Researcher: The target is a YopX protein domain-containing protein from Bacillota, possibly a single domain of it, and the binder is a 65-residue minibinder.

Target sequence: MKRGIYGKYNNMEYKIIADMDDNILIMTKDRNKIDGSFKETKRGELFKKIVKPEDLSECINIVPYGLIDGDKVNIMQERDDKYQIETSNLLIGTKLNLPRVDRDSWLGWVPMNKVTLIEEKKPFNPFNLV

Starting design: MSREELIREIIQLIKEIPYKARKLREFIEKEAERNDLNFARSTAEEFIFLIEEDAEILIEKLKML

Co-folded model of the target and the binder:
């Protein structure tokens, strides 16, 4: 699932983050989307490039969540064809038989096929990052 | 690699981890003022990944001493 800010650079989509010096970065794991101007992390898992807001187009903010029988749940992570879902709603947590992990938190693993993934997308202005 | 070079790399990693942790704290404090939580989450996760990467490499190098 996608989460965060995404935008196009040279007609290809990348996740957008910042670095420690307040530069805007595009990042990808896909070696087919990089060239020699990208920098690799120490273990070679990610490729990153400094860009300017004006170099980005079609920027969107993606906020994912799940629906189970019309009930909204947070999706924390995915692993092995399951979602780890969370809710602060007692009625939803009880209905779904989720373990209670805190006073106001029910957290558990469910099969991905029981959850409808919704990726809510909103336009994002990349100049808001500067 | 010589033992002296390995020790220098270990010392560098020990310095980099606190530096990155400070930069993460500074970033979080700045982004709390902007209320851009989704971007802030993604960027913070990357800073944490870099810190964890350094710590894993540090452990591996310490085992080589």
């Amino acid at each position: 699932m996608k989460r965060g800010i995404y935008g196009k650079y040279n007609n290809m989509e990348y996740k957008i983050i910042a670095d420690m010096d307040d530069n805007i970065l595009i990042m990808t794991k896909d070696r087919n989307k990089i060239d020699g101007s990208f920098k690799e992390t120490k273990r070679g898992e990610l490729f990153k490039k400094i860009v300017k807001p004006e170099d980005l187009s079609e920027c969107i903010n993606i906020v994912p969540y799940g629906l189970i029988d019309g009930d909204k749940v947070n999706i924390m992570q995915e692993r092995d064809d399951k979602y780890q879902i969370e809710t602060s709603n007692l009625l939803i947590g009880t209905k779904l038989n989720l373990p209670r992990v805190d006073r106001d938190s029910w957290l558990g693993w469910v099969p991905m096929n029981k959850v409808t993934l919704i990726e809510e997308k909103k336009p994002f202005n990349p100049f808001n990052l500067v | 690699m010589s033992r002296e070079e390995l020790i220098r790399e270990i010392i560098q990693l020990i310095k980099e981890i606190p530096y990155k942790a400070r930069k993460l704290r500074e970033f979080i404090e700045k982004e709390a003022e902007r209320n851009d939580l989704n971007f802030a989450r993604s960027t913070a996760e990357e800073f944490i990944f870099l810190i964890e990467e350094d710590a894993e490499i540090l452990i591996e190098k310490l085992k080589m001493l």

How does the binder sit?

Modeller: The structures and binding effects here are all computed predictions, with no experimental measurements behind them. The binder's second helix supplies most of the interface. Its F39 rests against target I5, I17, A18 and L129, its F47 against target D19 and M20, and its F49 against target T41, E45 and L46. Farther along, its acidic residues meet a target loop carrying K42 and R43. From the first helix, K20 and K23 lean on target M20.

Researcher: What happens in the trial of K23A/T43I?

Modeller: Computed binding goes down sharply, and the variant has no reliable placement. In the starting design, binder K23 touches target M20, and binder T43 hydrogen-bonds to the backbone of target A18. Alanine shortens the first side chain and isoleucine removes the second's hydroxyl, so either swap could be responsible. The starting design remains the baseline.

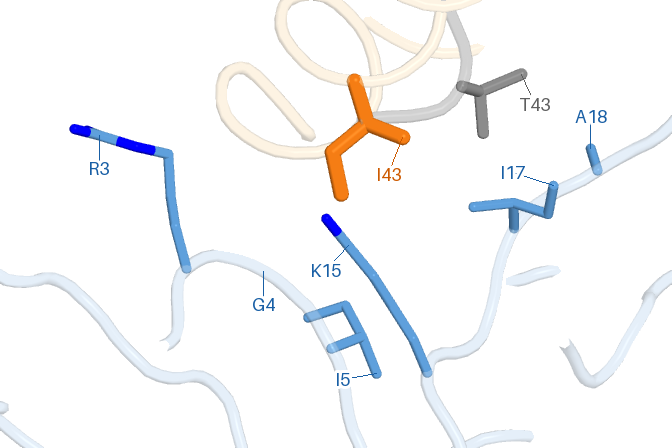
T43I, with the variant laid onto the earlier pose near target I17 and A18, shows the old side chain in gray, the new in orange and target residues in blue. Dashes in these pictures mark polar contacts in a single prediction; the description keeps to bonds found in a majority of the models.

Researcher: And E16D/D54L?

Modeller: It is predicted to bind worse, with an uncertain pose, and is dropped. Binder E16 and D54, on different helices, both form salt bridges with target K42. Aspartate keeps the charge with less reach, while leucine removes it, which may leave that lysine poorly paired.

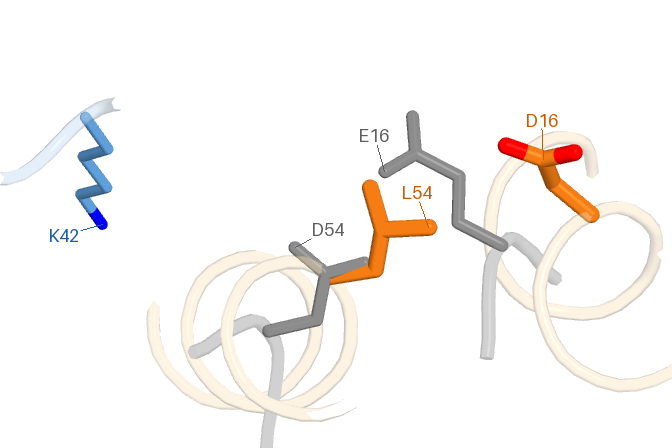
D54L and E16D are shown with target K42.

Researcher: What does R8K do?

Modeller: Computed binding is essentially unchanged, so the baseline stays. Position 8, in the first helix, makes no lasting contact with the target as either residue, and the swap keeps its positive charge. Binder N38 picks up a contact with target G4, to no evident benefit.

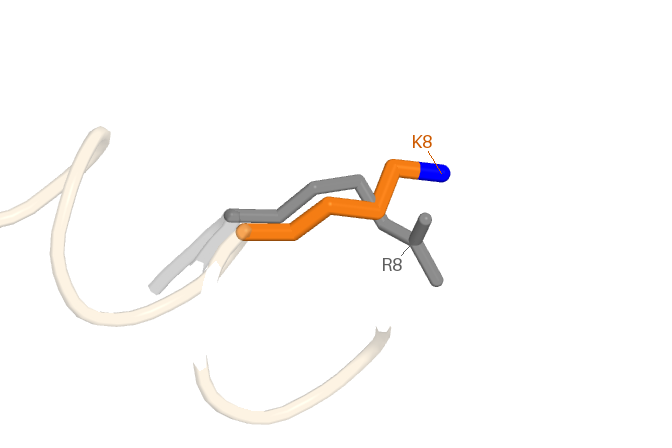
R8K is shown, with no target residue near enough to draw.

Researcher: How does Y19R/S42Y fare?

Modeller: The design is much less likely to bind, by the model, and is set aside without a dependable pose. Binder Y19 originally grazes target M20 and D21, while the small S42 lies just off target R3, G4, K15 and I17. A tyrosine may not fit that space, though the arginine could also contribute.

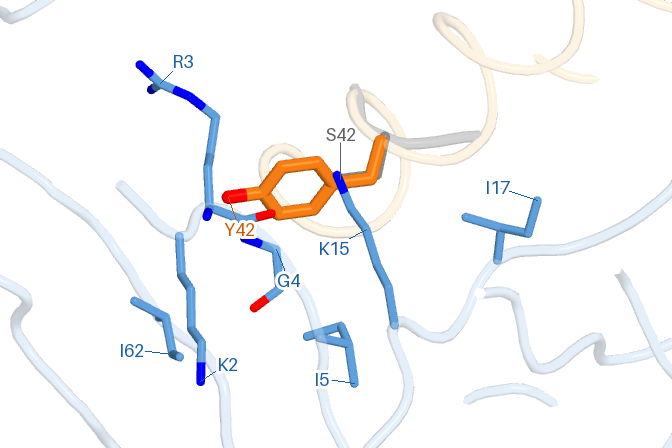
S42Y is shown with the variant laid onto the earlier pose, near target R3, G4, K15 and I17.

Researcher: What about F39L alone?

Modeller: It is predicted to bind far worse, and the model cannot place it with confidence. Binder F39 spans the hydrophobic patch of target I5, I17, A18 and L129. Leucine is also hydrophobic, but smaller and not flat, so the ring's size and shape probably matter. F39 stays.

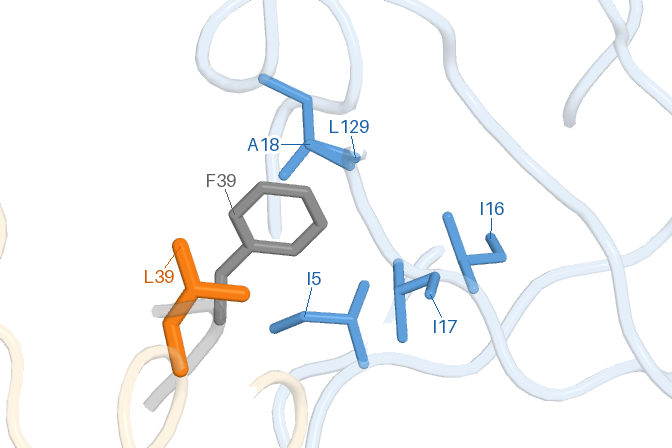
F39L is shown with target I5, I16, I17, A18 and L129.

Researcher: What comes of E16D/R41Q?

Modeller: Computed binding goes up, and this becomes the baseline. Binder R41 lies against target R3, positive beside positive, whereas the neutral glutamine only brushes it. D16 trades the salt bridge with target K42 for a faint contact. Relieving repulsion is conceivable, but this trial cannot assign credit to either swap. Since D16 is tolerated here, D54L looks the likelier cause of the earlier loss.

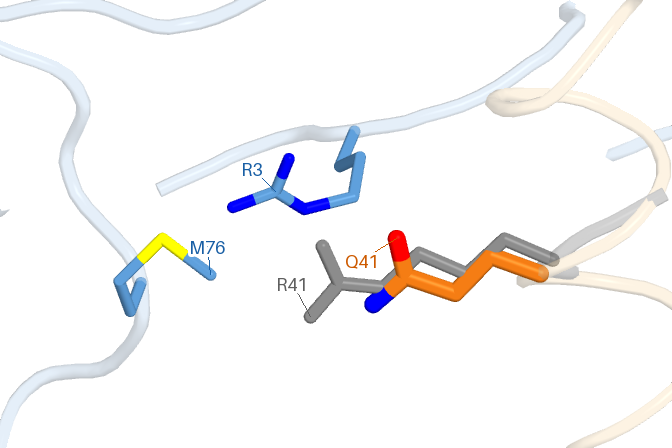
R41Q is shown with target R3 and M76.

Researcher: And K20V/N38D on that baseline?

Modeller: This pair is predicted to bind worse and is not kept. Binder V20 still touches target M20 and sheds the lysine's charge near target K42. Binder D38 keeps the hydrogen bond to target N61 but loses the one to the backbone of I62, plausibly because aspartate lacks asparagine's donor group. Binder F49 also slips off target E45. Either swap may carry the cost.

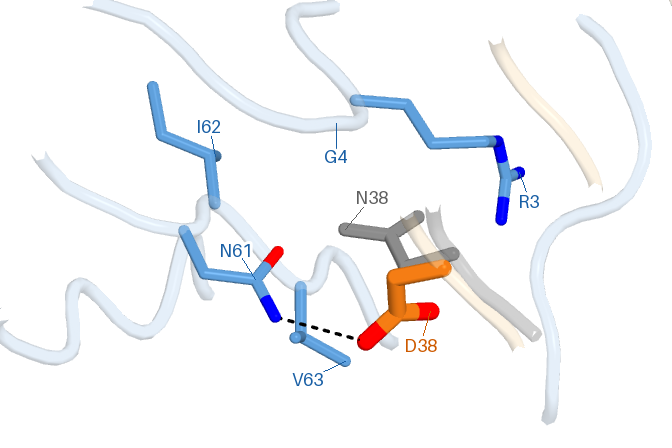
N38D is shown with target R3, G4, N61, I62 and V63.

Researcher: What does the model make of E60W?

Modeller: Computed binding goes down a long way, leaving no trustworthy pose. Binder E60, toward the end of the second helix, forms a salt bridge with target R43. Tryptophan removes the charge and adds a bulky ring, and this spot seems to suit an acid much better. The baseline holds.

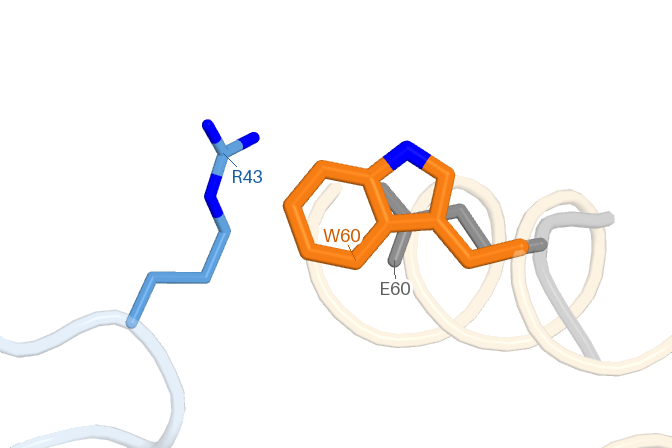
E60W is shown with target R43.

Researcher: How does F47L/F49V turn out?

Modeller: By the model, it is less likely to bind, so both phenylalanines stay. Binder L47 keeps target M20 but loses D19, and V49 no longer reaches target T41, E45 or L46. Binder E46 also loses its salt bridge with target K48, and E53 loosens its hold on the target loop. New contacts elsewhere apparently fail to make up for the smaller side chains.

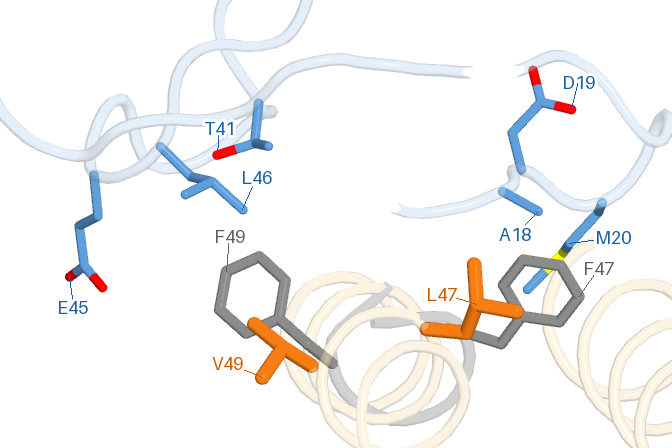
F47L and F49V are shown with target A18, D19, M20, T41, E45 and L46.

Researcher: What about K23M/Q41A?

Modeller: Computed binding goes down, and the pair is discarded. In the baseline, binder K23 both touches target M20 and hydrogen-bonds to its backbone. Methionine preserves the touch but cannot donate that bond. A41 loses the slight contact with target R3, and binder E46 switches its salt bridge from target K48 to K15. The missing hydrogen bond is a possible cause, though it is not isolated.

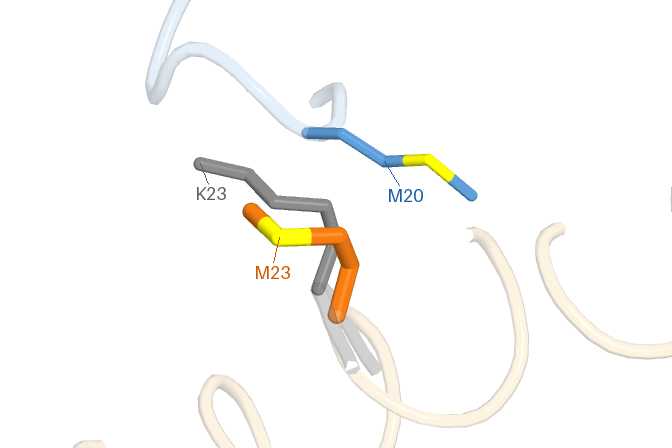
K23M is shown with target M20.

Researcher: And F39V/E46L?

Modeller: The variant is predicted to bind worse, leaving the baseline in place. Of the hydrophobic patch, binder V39 retains only target I5. Binder L46 touches target I17 and M27 but gives up the salt bridge with K48. Given the result for F39L, the lost ring is a likely cause, and leucine's own effect remains unknown.

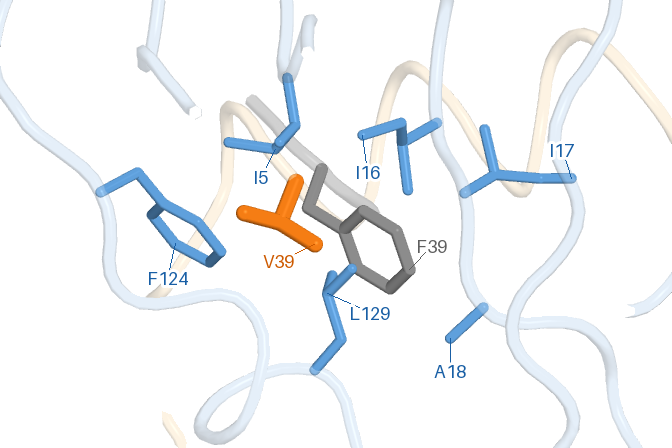
F39V is shown with target I5, I16, I17, A18, F124 and L129.

Researcher: What happens with E46Y?

Modeller: Computed binding goes up substantially, and this is the new baseline. Binder E46 touches target I17 and pairs with K48. The tyrosine keeps I17, extends to target L25 and L46, and hydrogen-bonds to K48. Its ring probably covers hydrophobic surface that glutamate leaves unused, while its hydroxyl still gives the lysine a polar partner. Binder N38 also gains contact with target G4.

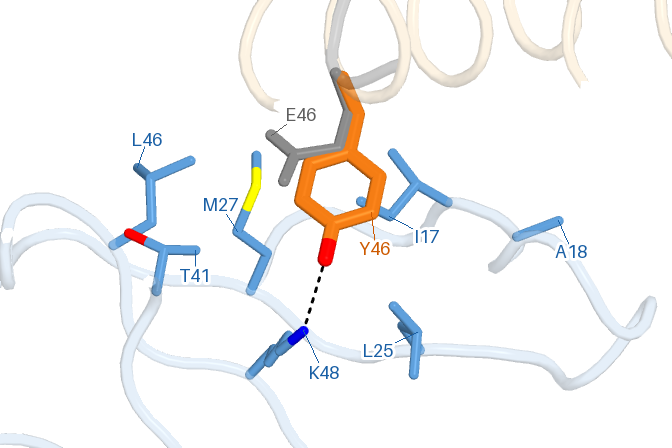
E46Y is shown with target I17, A18, L25, M27, T41, L46 and K48.

Researcher: How about I11E/F49H?

Modeller: This design is more likely to bind, by the model, and both swaps join the baseline. Position 11, in the first helix, stays clear of the target either way. Binder H49 loses the phenylalanine's contact with target T41 but still lies against E45 and L46, and adds a hydrogen bond to E45. A polar ring plausibly suits this partly charged surface, although I11E could contribute indirectly.

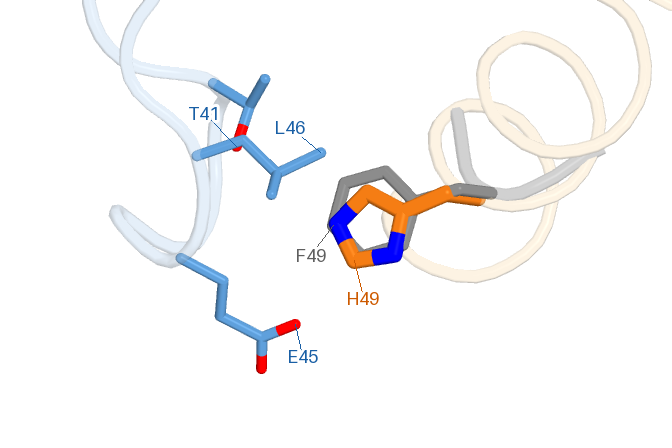
F49H is shown with target T41, E45 and L46.

Researcher: What does Q41R do, putting the arginine back?

Modeller: It is predicted to bind about as well, so Q41 stays. The arginine again lies against the like-charged target R3, and also hydrogen-bonds to the backbone of target M76. These effects may cancel, or the position may matter little. Either way, it cautions against crediting the earlier gain to charge relief alone.

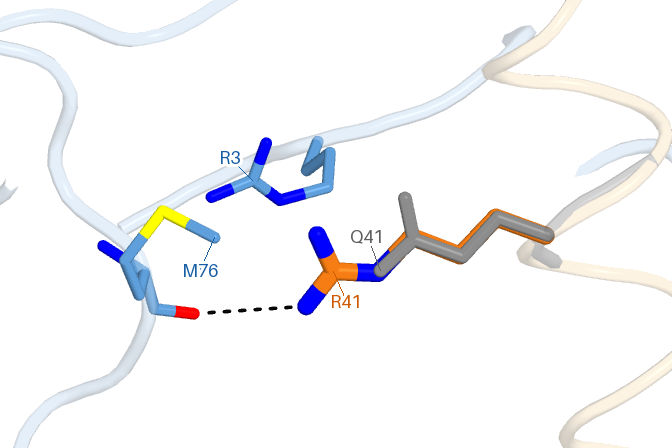
Q41R is shown with target R3 and M76.

Researcher: And L13A/E53D?

Modeller: The model rates this less likely to bind, and it is not carried forward. Binder E53 hydrogen-bonds to target T41 and to the backbone of K42 and R43. The shorter aspartate loses those bonds and forms a salt bridge with R43, while binder E56 loses its own bridge to that arginine. Glutamate's reach appears useful, but A13 also gives up a light touch on target K42, so the cause is not isolated.

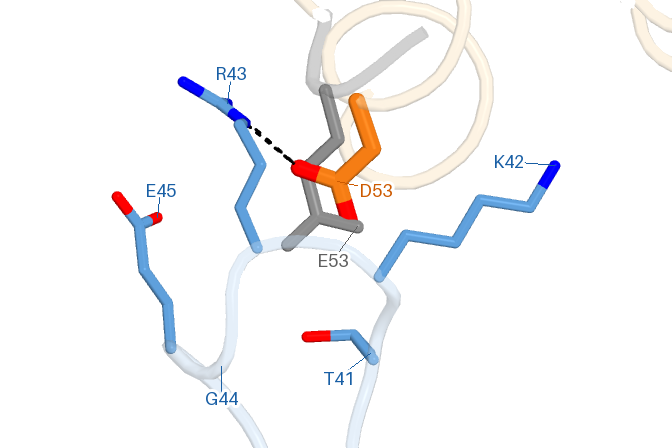
E53D is shown with target T41, K42, R43, G44 and E45.

Researcher: What is the result for A21I/E52K?

Modeller: Computed binding holds about level, as does the baseline. Neither position, one on each helix, engages the target consistently before or after. Binder D36 gains a hydrogen bond to target N61 and E53 loses some contact with the target loop, with no clear net effect.

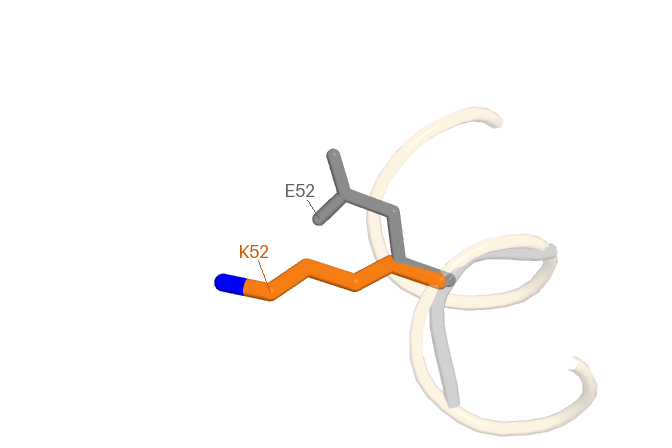
E52K is shown, with no target residue within drawing range.

Researcher: And D36N/E52K?

Modeller: It is predicted to bind neither better nor worse, and is not adopted. Binder D36, in the loop between the helices, skims target I5, N61 and F124, and asparagine loses even that. K52 now forms a salt bridge with target E45, while binder E53 again loses some loop contact. A new salt bridge need not improve the prediction.

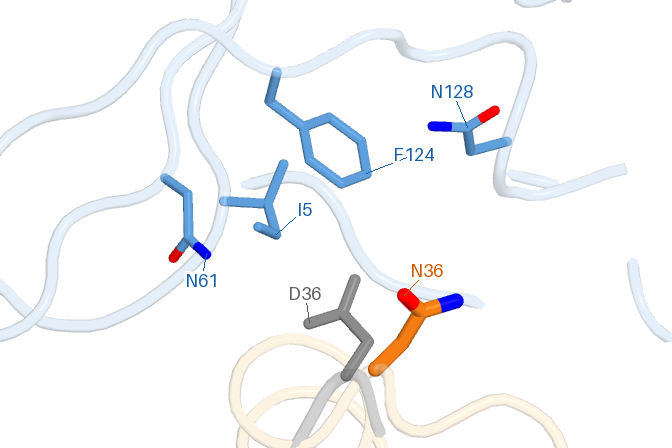
D36N is shown with target I5, N61, F124 and N128.

Researcher: Which design comes out best overall?

Modeller: The one carrying I11E/E16D/R41Q/E46Y/F49H. It is predicted to bind far better than the start, with a confidently modelled interface in which binder D16 does form a salt bridge with target K42.

Final design: MSREELIREIEQLIKDIPYKARKLREFIEKEAERNDLNFAQSTAEYFIHLIEEDAEILIEKLKML

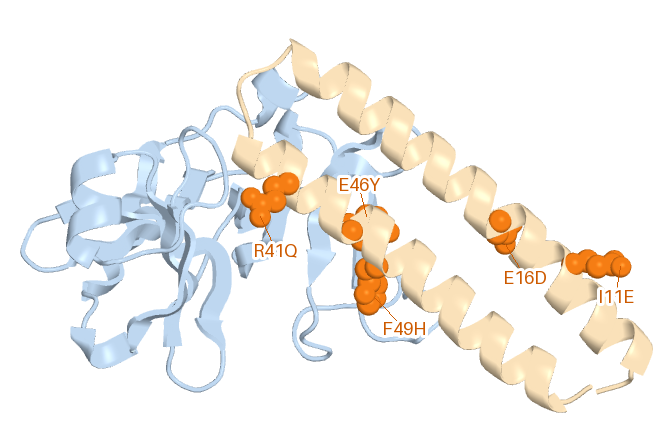
The whole final complex is shown with the target in pale blue, the binder in pale orange and the side chains that differ from the start as orange spheres.

Researcher: So what does this target want from a binder?

Modeller: The predictions favor aromatic rings along the second helix: phenylalanine at 39 for the patch around target I5, I17 and L129, and tyrosine at 46 to cover target I17, L25 and L46 while bonding to K48. They also favor an acid at 60, facing target R43. These have the clearest support, from single swaps.

Paired swaps suggest keeping binder F47 against target D19 and M20, a ring such as histidine at 49 beside target E45, and E53 and D54 at the target's K42 and R43 loop. They likewise support binder K23, N38 and T43, which hydrogen-bond to target backbone, and a small residue at 42. Binder positions 8, 21, 36, 41 and 52 look more forgiving. The predictions argue against shrinking the rings, removing those hydrogen-bonding groups, crowding position 42, or replacing the acids at the basic loop with hydrophobic side chains.